Side-chain replacements in an antibody Fv designed against superoxide dismutase

The target was superoxide dismutase from Paenibacillus sp. 598K, possibly just one domain of it: MPPEPLAAQLTRDFGSFEAFQQQFSQAAEKVEGGGWTILVWSPRSGRLEILQAEKHQNLSQWDVIPLLPLDVWEHAYYLKHQNKRADYIQDWWKVVNWPYVNERFIEARRLRWQPY

The starting Fv had these heavy and light variable domains: VH: EVQLVESGGGLVQPGGSLRLSCAASGFTISDYIIHWVRQAPGKGLEWVAAINVKAGSTYYADSVKGRFTISADTSKNTAYLQMNSLRAEDTAVYYCSRNLHFNVLAVWGQGTLVTVSS VL: DIQMTQSPSSLSASVGDRVTITCRASQDIWSFLAWYQQKPGKAPKLLIYSADKLESGVPSRFSGSRSGTDFTLTISSLQPEDFATYYCQQFFFPPLTFGQGTKVEIK

Co-folded model of the target and the binder:
């Protein structure tokens, strides 16, 4: 369970922590081939978002600030989960360092976005 | 062929200004983030600035904030670094680079030398 | 800012040696680390992205690994063309930061 203020933000942006977990897990399962699923902060929109990165050009890194990445390249889960991505994702939730993610969220909100 | 070519470097006095260009070919700059990275003679790499043209956002290292401005012209497929109030410590080879896999710097130009000296 | 500390700053090795360079992040960056090779008078060249993924065209003697905030670049059997300076770079959180570099020289 994430601490405050991250918990409140997740609820505001996704409806509940459980809804966030479901949306994030579904996004991670749907990544074609290898890639990442990332919880990010968008300074421009003032929201948390979930991004999928199947190709590098699909993420404009500096408009959003990464908080919690999940590596879904095959090698990330092959040794333990024998290429069963869904099982890997469920076990991954158990080892998320929520205090650190919350610290990154607090810092990300302090970044000054400068329009071009 | 994906390529970046820097130009506009040269000798300039302290307090002067210079504009660097980063001409891209083989890709569209609005699909990527363009970075400037510099390297003082005999020293390591230092990130300077980045621009995401599509999103309209820019980022600067603290050492150049307020003096340098990164911009882009999509019709010329070119990014720019306007350098004002130059100091001796700005002397470096300036590279432009294109991101890959978030902000991994996969494509680099050959660099252009800026010398700030009286 | 996330500081990247490389070690050693330089090393001497012979062709065929196994070479290990380390880079430590001042805070967790997950796998958001890249390794670059730079030869004198040339631009840096990407070797490894996302801590352990080999860039296209890079020889398989190069490998990367991560243990927490410690990252390692390994050259399994050093070749004459591998004498260069190597940099790590984090790309997790702005600003982008590089290690100070490790120069690999011929013994």
């Amino acid at each position: 369970m994430p601490p405050e203020p991250l918990a409140a933000q997740l609820t505001r942006d996704f409806g509940s922590f459980e809804a966030f977990q479901q949306q994030f897990s579904q996004a991670a399962e749907k990544v074609e081939g290898g890639g990442w699923t990332i919880l990010v902060w968008s300074p421009r929109s003032g929201r948390l978002e979930i991004l999928q990165a199947e190709k590098h050009q699909n993420l404009s890194q500096w408009d959003v600030i990464p908080l919690l990445p999940l590596d879904v390249w095959e090698h990330a889960y092959y040794l333990k989960h024998q290429n069963k991505r869904a099982d890997y994702i469920q076990d991954w939730w158990k080892v998320v360092n929520w205090p650190y993610v919350n610290e990154r969220f607090i810092e990300a909100r302090r970044l000054r976005w400068q329009p071009y | 062929e994906v390529q970046l070519v820097e130009s506009g470097g040269g000798l300039v006095q302290p307090g002067g200004s210079l504009r660097l260009s980063c001409a891209a070919s083989g890709f569209t700059i609005s699909d990527y983030i363009i970075h400037w990275v510099r390297q003082a003679p005999g020293k390591g790499l230092e990130w300077v600035a980045a621009i995401n043209v599509k999103a309209g956002s820019t980022y600067y290292a603290d050492s150049v904030k307020g003096r340098f401005t990164i911009s882009a012209d999509t019709s010329k497929n070119t990014a720019y670094l306007q350098m004002n109030s130059l100091r001796a410590e700005d002397t470096a080879v300036y590279y432009c680079s294109r991101n890959l896999h978030f902000n991994v710097l996969a494509v680099w130009g050959q660099g252009t030398l800026v010398t700030v000296s009286s | 800012d996330i500081q990247m500390t490389q070690s050693p700053s330089s090393l001497s090795a012979s062709v065929g040696d196994r070479v290990t360079i380390t880079c430590r992040a001042s805070q967790d960056i997950w796998s958001f680390l890249a390794w670059y090779q730079q030869k004198p008078g040339k631009a840096p060249k990407l070797l490894i992205y996302s801590a352990d993924k080999l860039e296209s065209g890079v020889p398989s003697r190069f490998s990367g690994s991560r243990s927490g905030t410690d990252f390692t670049l390994t050259i399994s059997s050093l070749q004459p063309e591998d004498f260069a300076t190597y940099y790590c770079q984090q790309f997790f959180f702005p600003p982008l930061t590089f290690g100070q570099g490790t120069k690999v020289e011929i013994k």

The site spanned target strand residues W36, I38, I65, P66 and P69, helix residues from Y100 to A108, the stretch from S60 to D63, and the tail from L111 to Y116. Numbering is sequential along each chain, and antibody residues are marked heavy or light. All structures and effects came from comparing computed models, and none was measured. Each mutant was made from and compared with the reference, the best design up to then.

Heavy A50V with light P94L was predicted to bind far more weakly. Both original residues lay against target W62, and the proline also met target L111. The mutant had no reliable placement, perhaps because larger side chains crowded that tryptophan.

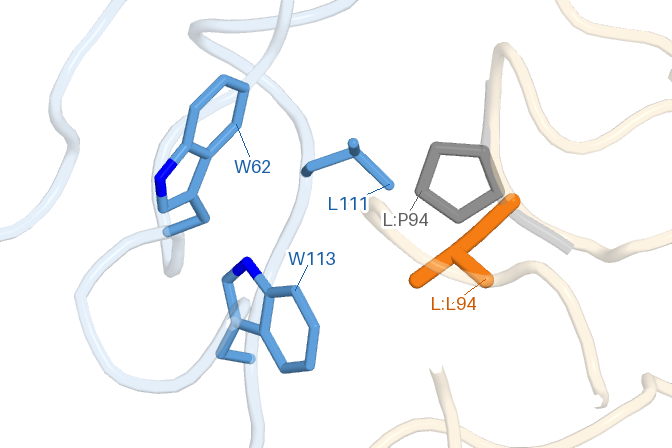
Light P94L near target W62, L111 and W113, with the old side chain gray, the new one orange and the target blue. Throughout, dashed lines are the polar contacts of just the one model drawn; some don't hold up in repeat predictions, and the text doesn't count them.

Heavy Y32H with light F92I weakened the modelled interaction. Heavy Y32 had no lasting contact, whereas light F92, in CDR-L3, rested on target P66 and R104. Losing that flat ring was a plausible cause, though the mutant's pose was too uncertain to tell.

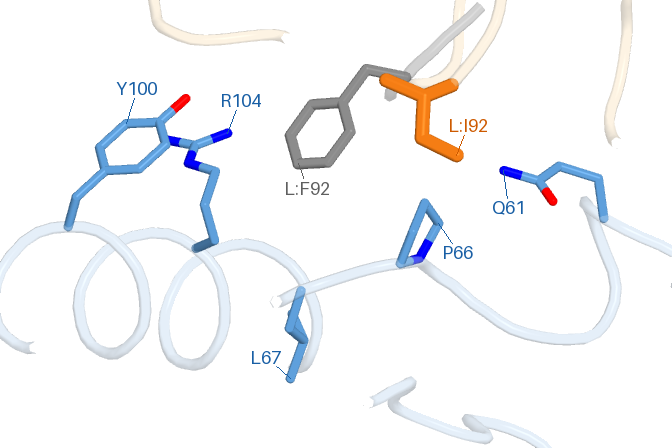
Light F92I, laid onto the reference pose, near target P66, Y100 and R104.

For heavy L100N with heavy F102V, the predicted effect was strongly negative, and no convincing complex emerged. Heavy L100 made no steady contact, but heavy F102 reached from CDR-H3 to target I38, A53 and Q61. Valine may have been too short, or asparagine may have unsettled the loop.

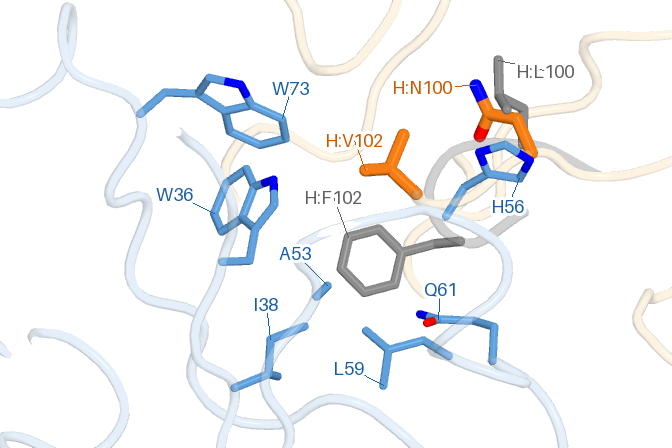
Heavy F102V and L100N, laid onto the reference pose, near target I38, A53 and Q61.

Light W30M with light F32Y was expected to be a much weaker binder. In CDR-L1, light W30 had covered target P69 and Y100, and light F32 target W36 and P69. The new pose was unreliable. Methionine gave up a rigid ring and tyrosine brought a hydroxyl to a greasy patch, so either could have hurt.

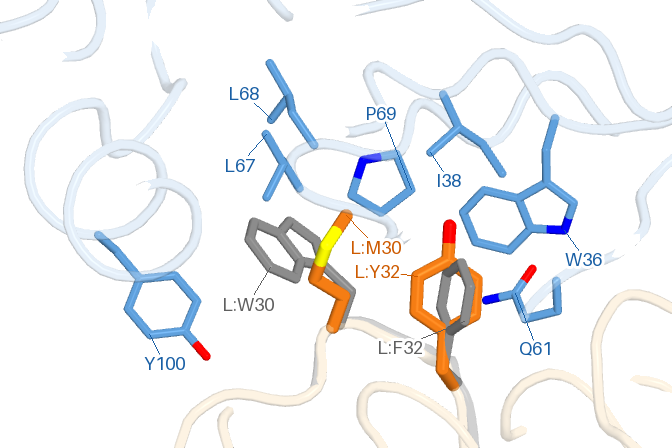
Light W30M and F32Y, laid onto the reference pose, near target W36, P69 and Y100.

Heavy S30D left predicted binding about the same. Neither residue held a contact from this CDR-H1 position, so the added charge apparently had no partner. Elsewhere, heavy A55 stopped touching target D63.

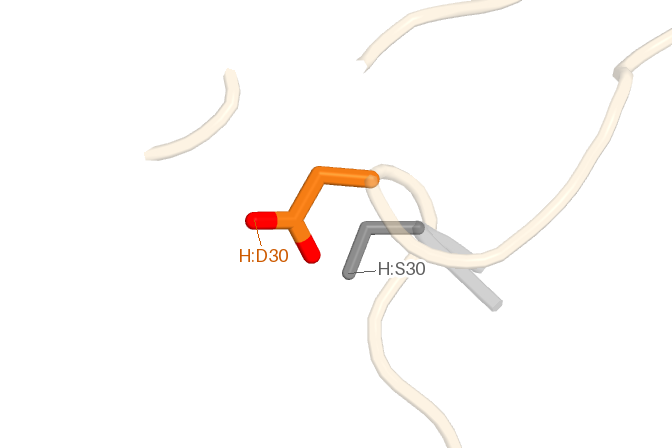
Heavy S30D, with no target residue close enough to draw.

With heavy F102L and light F32V, the modelled interaction got far weaker. The rings that had met target I38 and W36, respectively, both became smaller aliphatic groups, and the Fv could not be placed with confidence. Staying hydrophobic was apparently not enough for at least one of them.

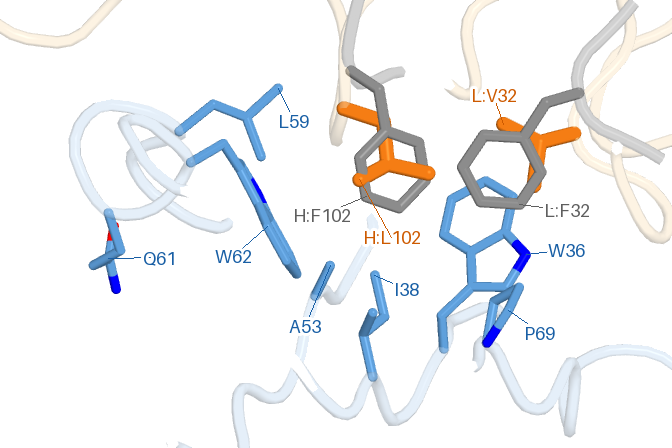
Heavy F102L and light F32V near target W36, I38, Q61 and P69.

Light F32P was predicted to weaken binding greatly, and it left no dependable pose. This isolated light 32, supporting the idea that its ring mattered against target W36 and P69. Proline also restricts the backbone, however, so it may have distorted the loop.

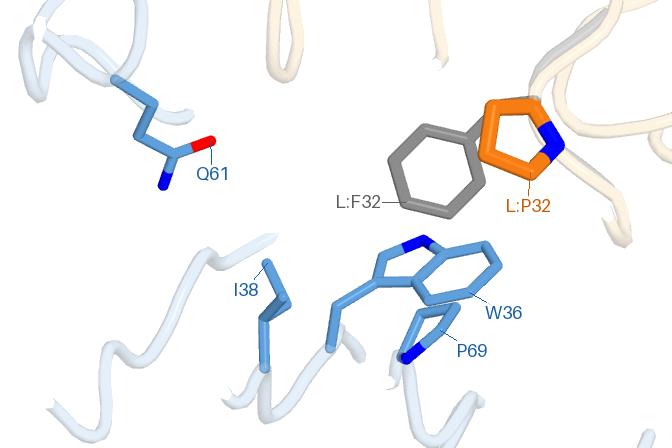
Light F32P near target W36, I38 and P69.

Heavy A55L had an essentially neutral predicted effect. This CDR-H2 position kept its backbone hydrogen bond to target R44 and its contact with target D63, and leucine added packing against R44. Extra hydrocarbon beside charged residues seemed to offer little.

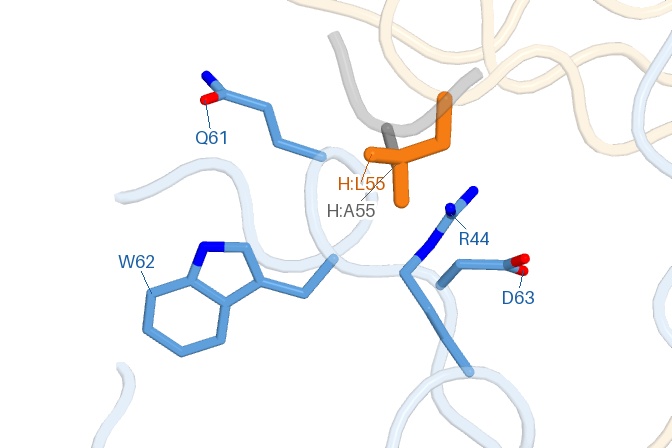
Heavy A55L near target R44 and D63.

Light F92D with light P95A was expected to bind much more weakly. Aspartate could in principle pair with target R104, but it removed the ring lying on R104 and P66, and no credible pose resulted. Light P95 had no steady contact, though it may have shaped CDR-L3.

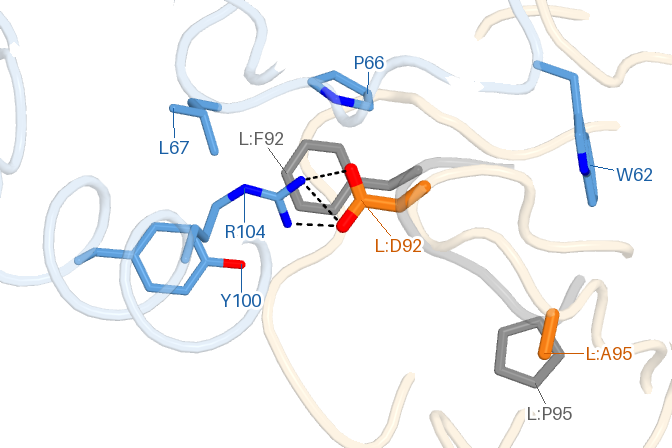
Light F92D and P95A near target P66, L67 and R104.

Combining heavy A55W with light W30M gave a large negative predicted effect and no trustworthy complex. Tryptophan may have been too bulky beside target R44 and D63. Yet both mutants carrying light W30M had fared badly, casting suspicion on the loss of its ring over target P69 and Y100.

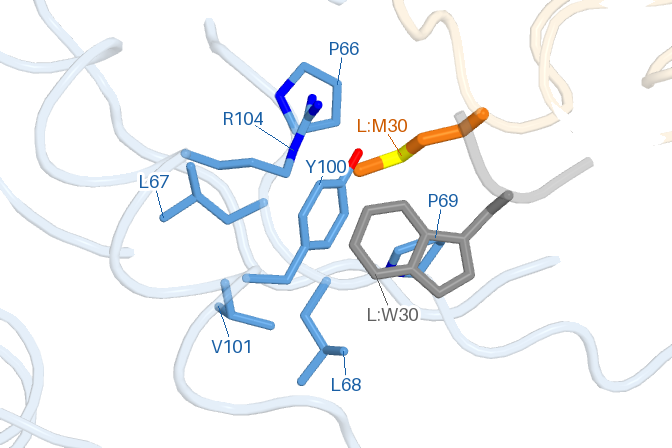
Light W30M near target P69, Y100 and V101.

Heavy Y32N with light L96S made little difference to predicted binding. Heavy 32 had no regular contact before or after, and serine gave up the leucine's contact with target W62. Backbone hydrogen bonds from heavy T58 to target Q114 and heavy A72 to target Y116 also disappeared, suggesting some tolerance in these places.

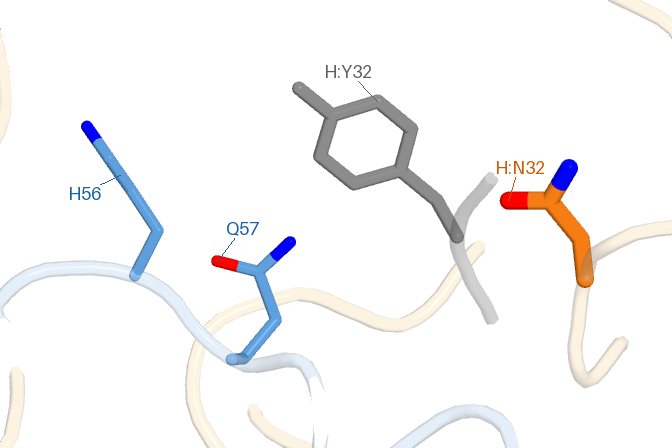
Heavy Y32N near target H56 and Q57.

Light W30F was predicted to bind more tightly and became the reference. Phenylalanine kept the contacts with target P69 and Y100, and light F92 now reached Y100 too. The smaller ring may have let the light loops settle more closely while preserving an aromatic face. At the tail, target Y116 gained heavy Y60 but lost heavy I51, heavy S71 and its hydrogen bond with heavy A72.

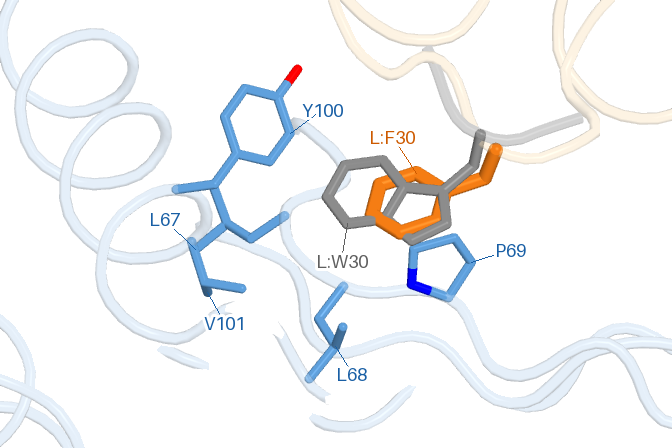
Light W30F near target L67, P69 and Y100.

Heavy Y59N with light F93W was expected to be a weaker binder than this new reference. Heavy Y59 had been hydrogen bonded to target D63 and lay against target W113, whereas the shorter asparagine met only target W62. Light W93 kept the phenylalanine's partners, target I65, R104, E107, A108 and L111, but neighboring light F92 lost target Y100 and R104. Either the missing tyrosine or crowding by tryptophan could have been responsible.

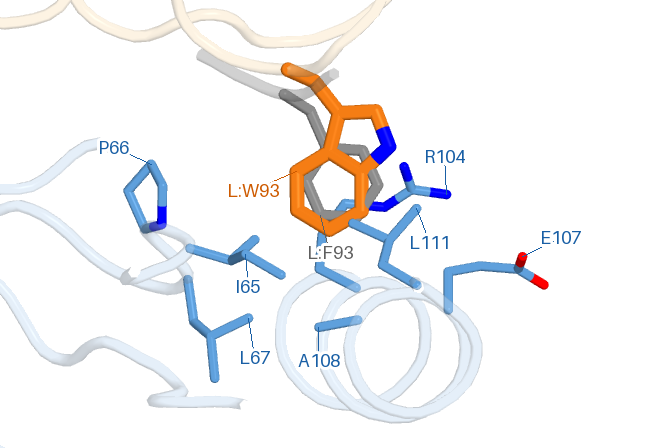
Light F93W near target I65, R104, E107, A108 and L111.

Heavy Y59D with light F30L made the modelled interaction much weaker, with no settled pose. Aspartate put a negative charge where tyrosine had bonded to target D63, itself acidic. Leucine removed the ring from target P69 and Y100, as methionine had. Both were plausible liabilities, and neither was tested alone.

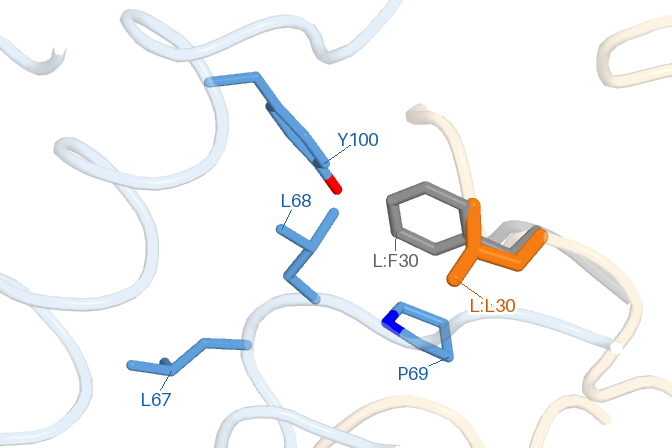
Light F30L, laid onto the reference pose, near target L67, P69 and Y100.

Heavy N52T with heavy S57G was predicted to strengthen binding, and both were carried into the reference. In CDR-H2, threonine traded the asparagine's hydrogen bond to the target S60 backbone for packing on target D63. Glycine lost the serine's hydrogen bond to D63 and only grazed target D63, W113 and Q114. Heavy I51 regained target Y116 as heavy Y60 let go. These contacts did not explain the gain, although glycine might have eased the loop's backbone geometry.

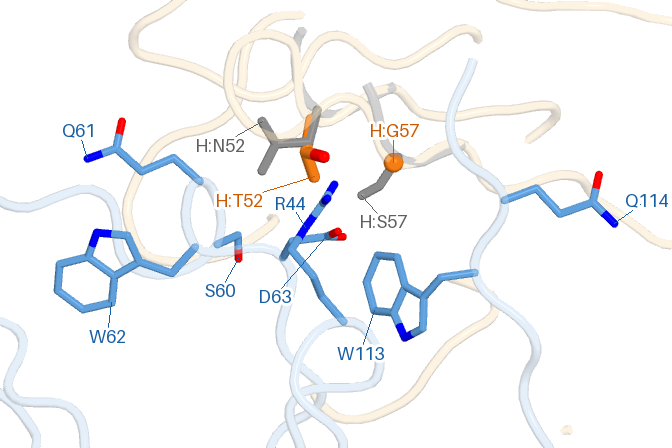
Heavy S57G and N52T near target S60, D63, W113 and Q114.

For heavy N103E, the predicted effect was sharply negative, and the pose became unreliable. The asparagine had touched target W62 at the start but had no steady contact in the reference, so lost contacts were no explanation. A longer, charged side chain may have been hard to bury there.

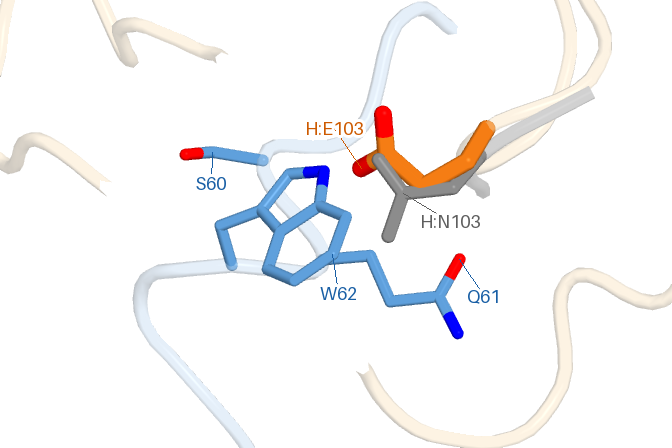
Heavy N103E near target S60, Q61 and W62.

The best design overall carried light W30F, heavy N52T and heavy S57G. It was expected to be a much stronger binder than the start, though its modelled interface was only moderately certain.

Its sequence was: VH: EVQLVESGGGLVQPGGSLRLSCAASGFTISDYIIHWVRQAPGKGLEWVAAITVKAGGTYYADSVKGRFTISADTSKNTAYLQMNSLRAEDTAVYYCSRNLHFNVLAVWGQGTLVTVSS VL: DIQMTQSPSSLSASVGDRVTITCRASQDIFSFLAWYQQKPGKAPKLLIYSADKLESGVPSRFSGSRSGTDFTLTISSLQPEDFATYYCQQFFFPPLTFGQGTKVEIK

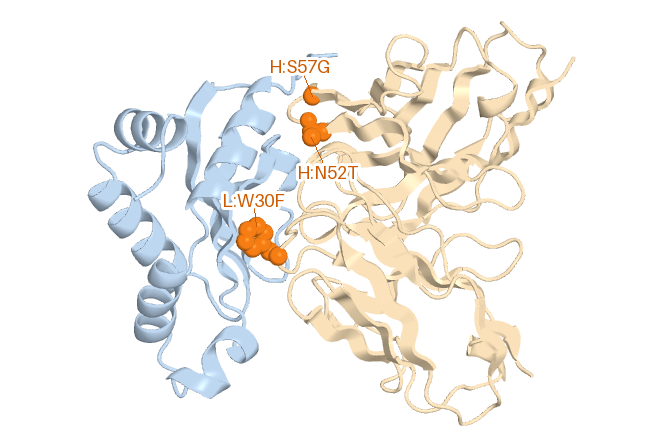
The final complex, with the target pale blue, the binder pale orange and side chains that differ from the start as orange spheres.

For this target, the predictions favored a cluster of aromatic rings: light F30 on target P69 and Y100, light F32 on target W36 and P69, light F92 across target P66, L67, P69, Y100 and R104, and light F93 between target I65 and the helix bearing E107 and A108. Heavy F102 added a ring against target I38 and L59. At light 30, phenylalanine was preferred to tryptophan. Along the target's tail, the favored arrangement had backbone hydrogen bonds from heavy G56 to Y116 and heavy T58 to Q114, with heavy Y59 engaging target D63 and W113, and threonine at heavy 52 paired with glycine at heavy 57.

The predictions most clearly disfavored proline at light 32 and glutamate at heavy 103. Swapping the interface rings for aliphatic or polar side chains, or enlarging heavy A50 and light P94 together, also looked best avoided, although that evidence came from paired replacements.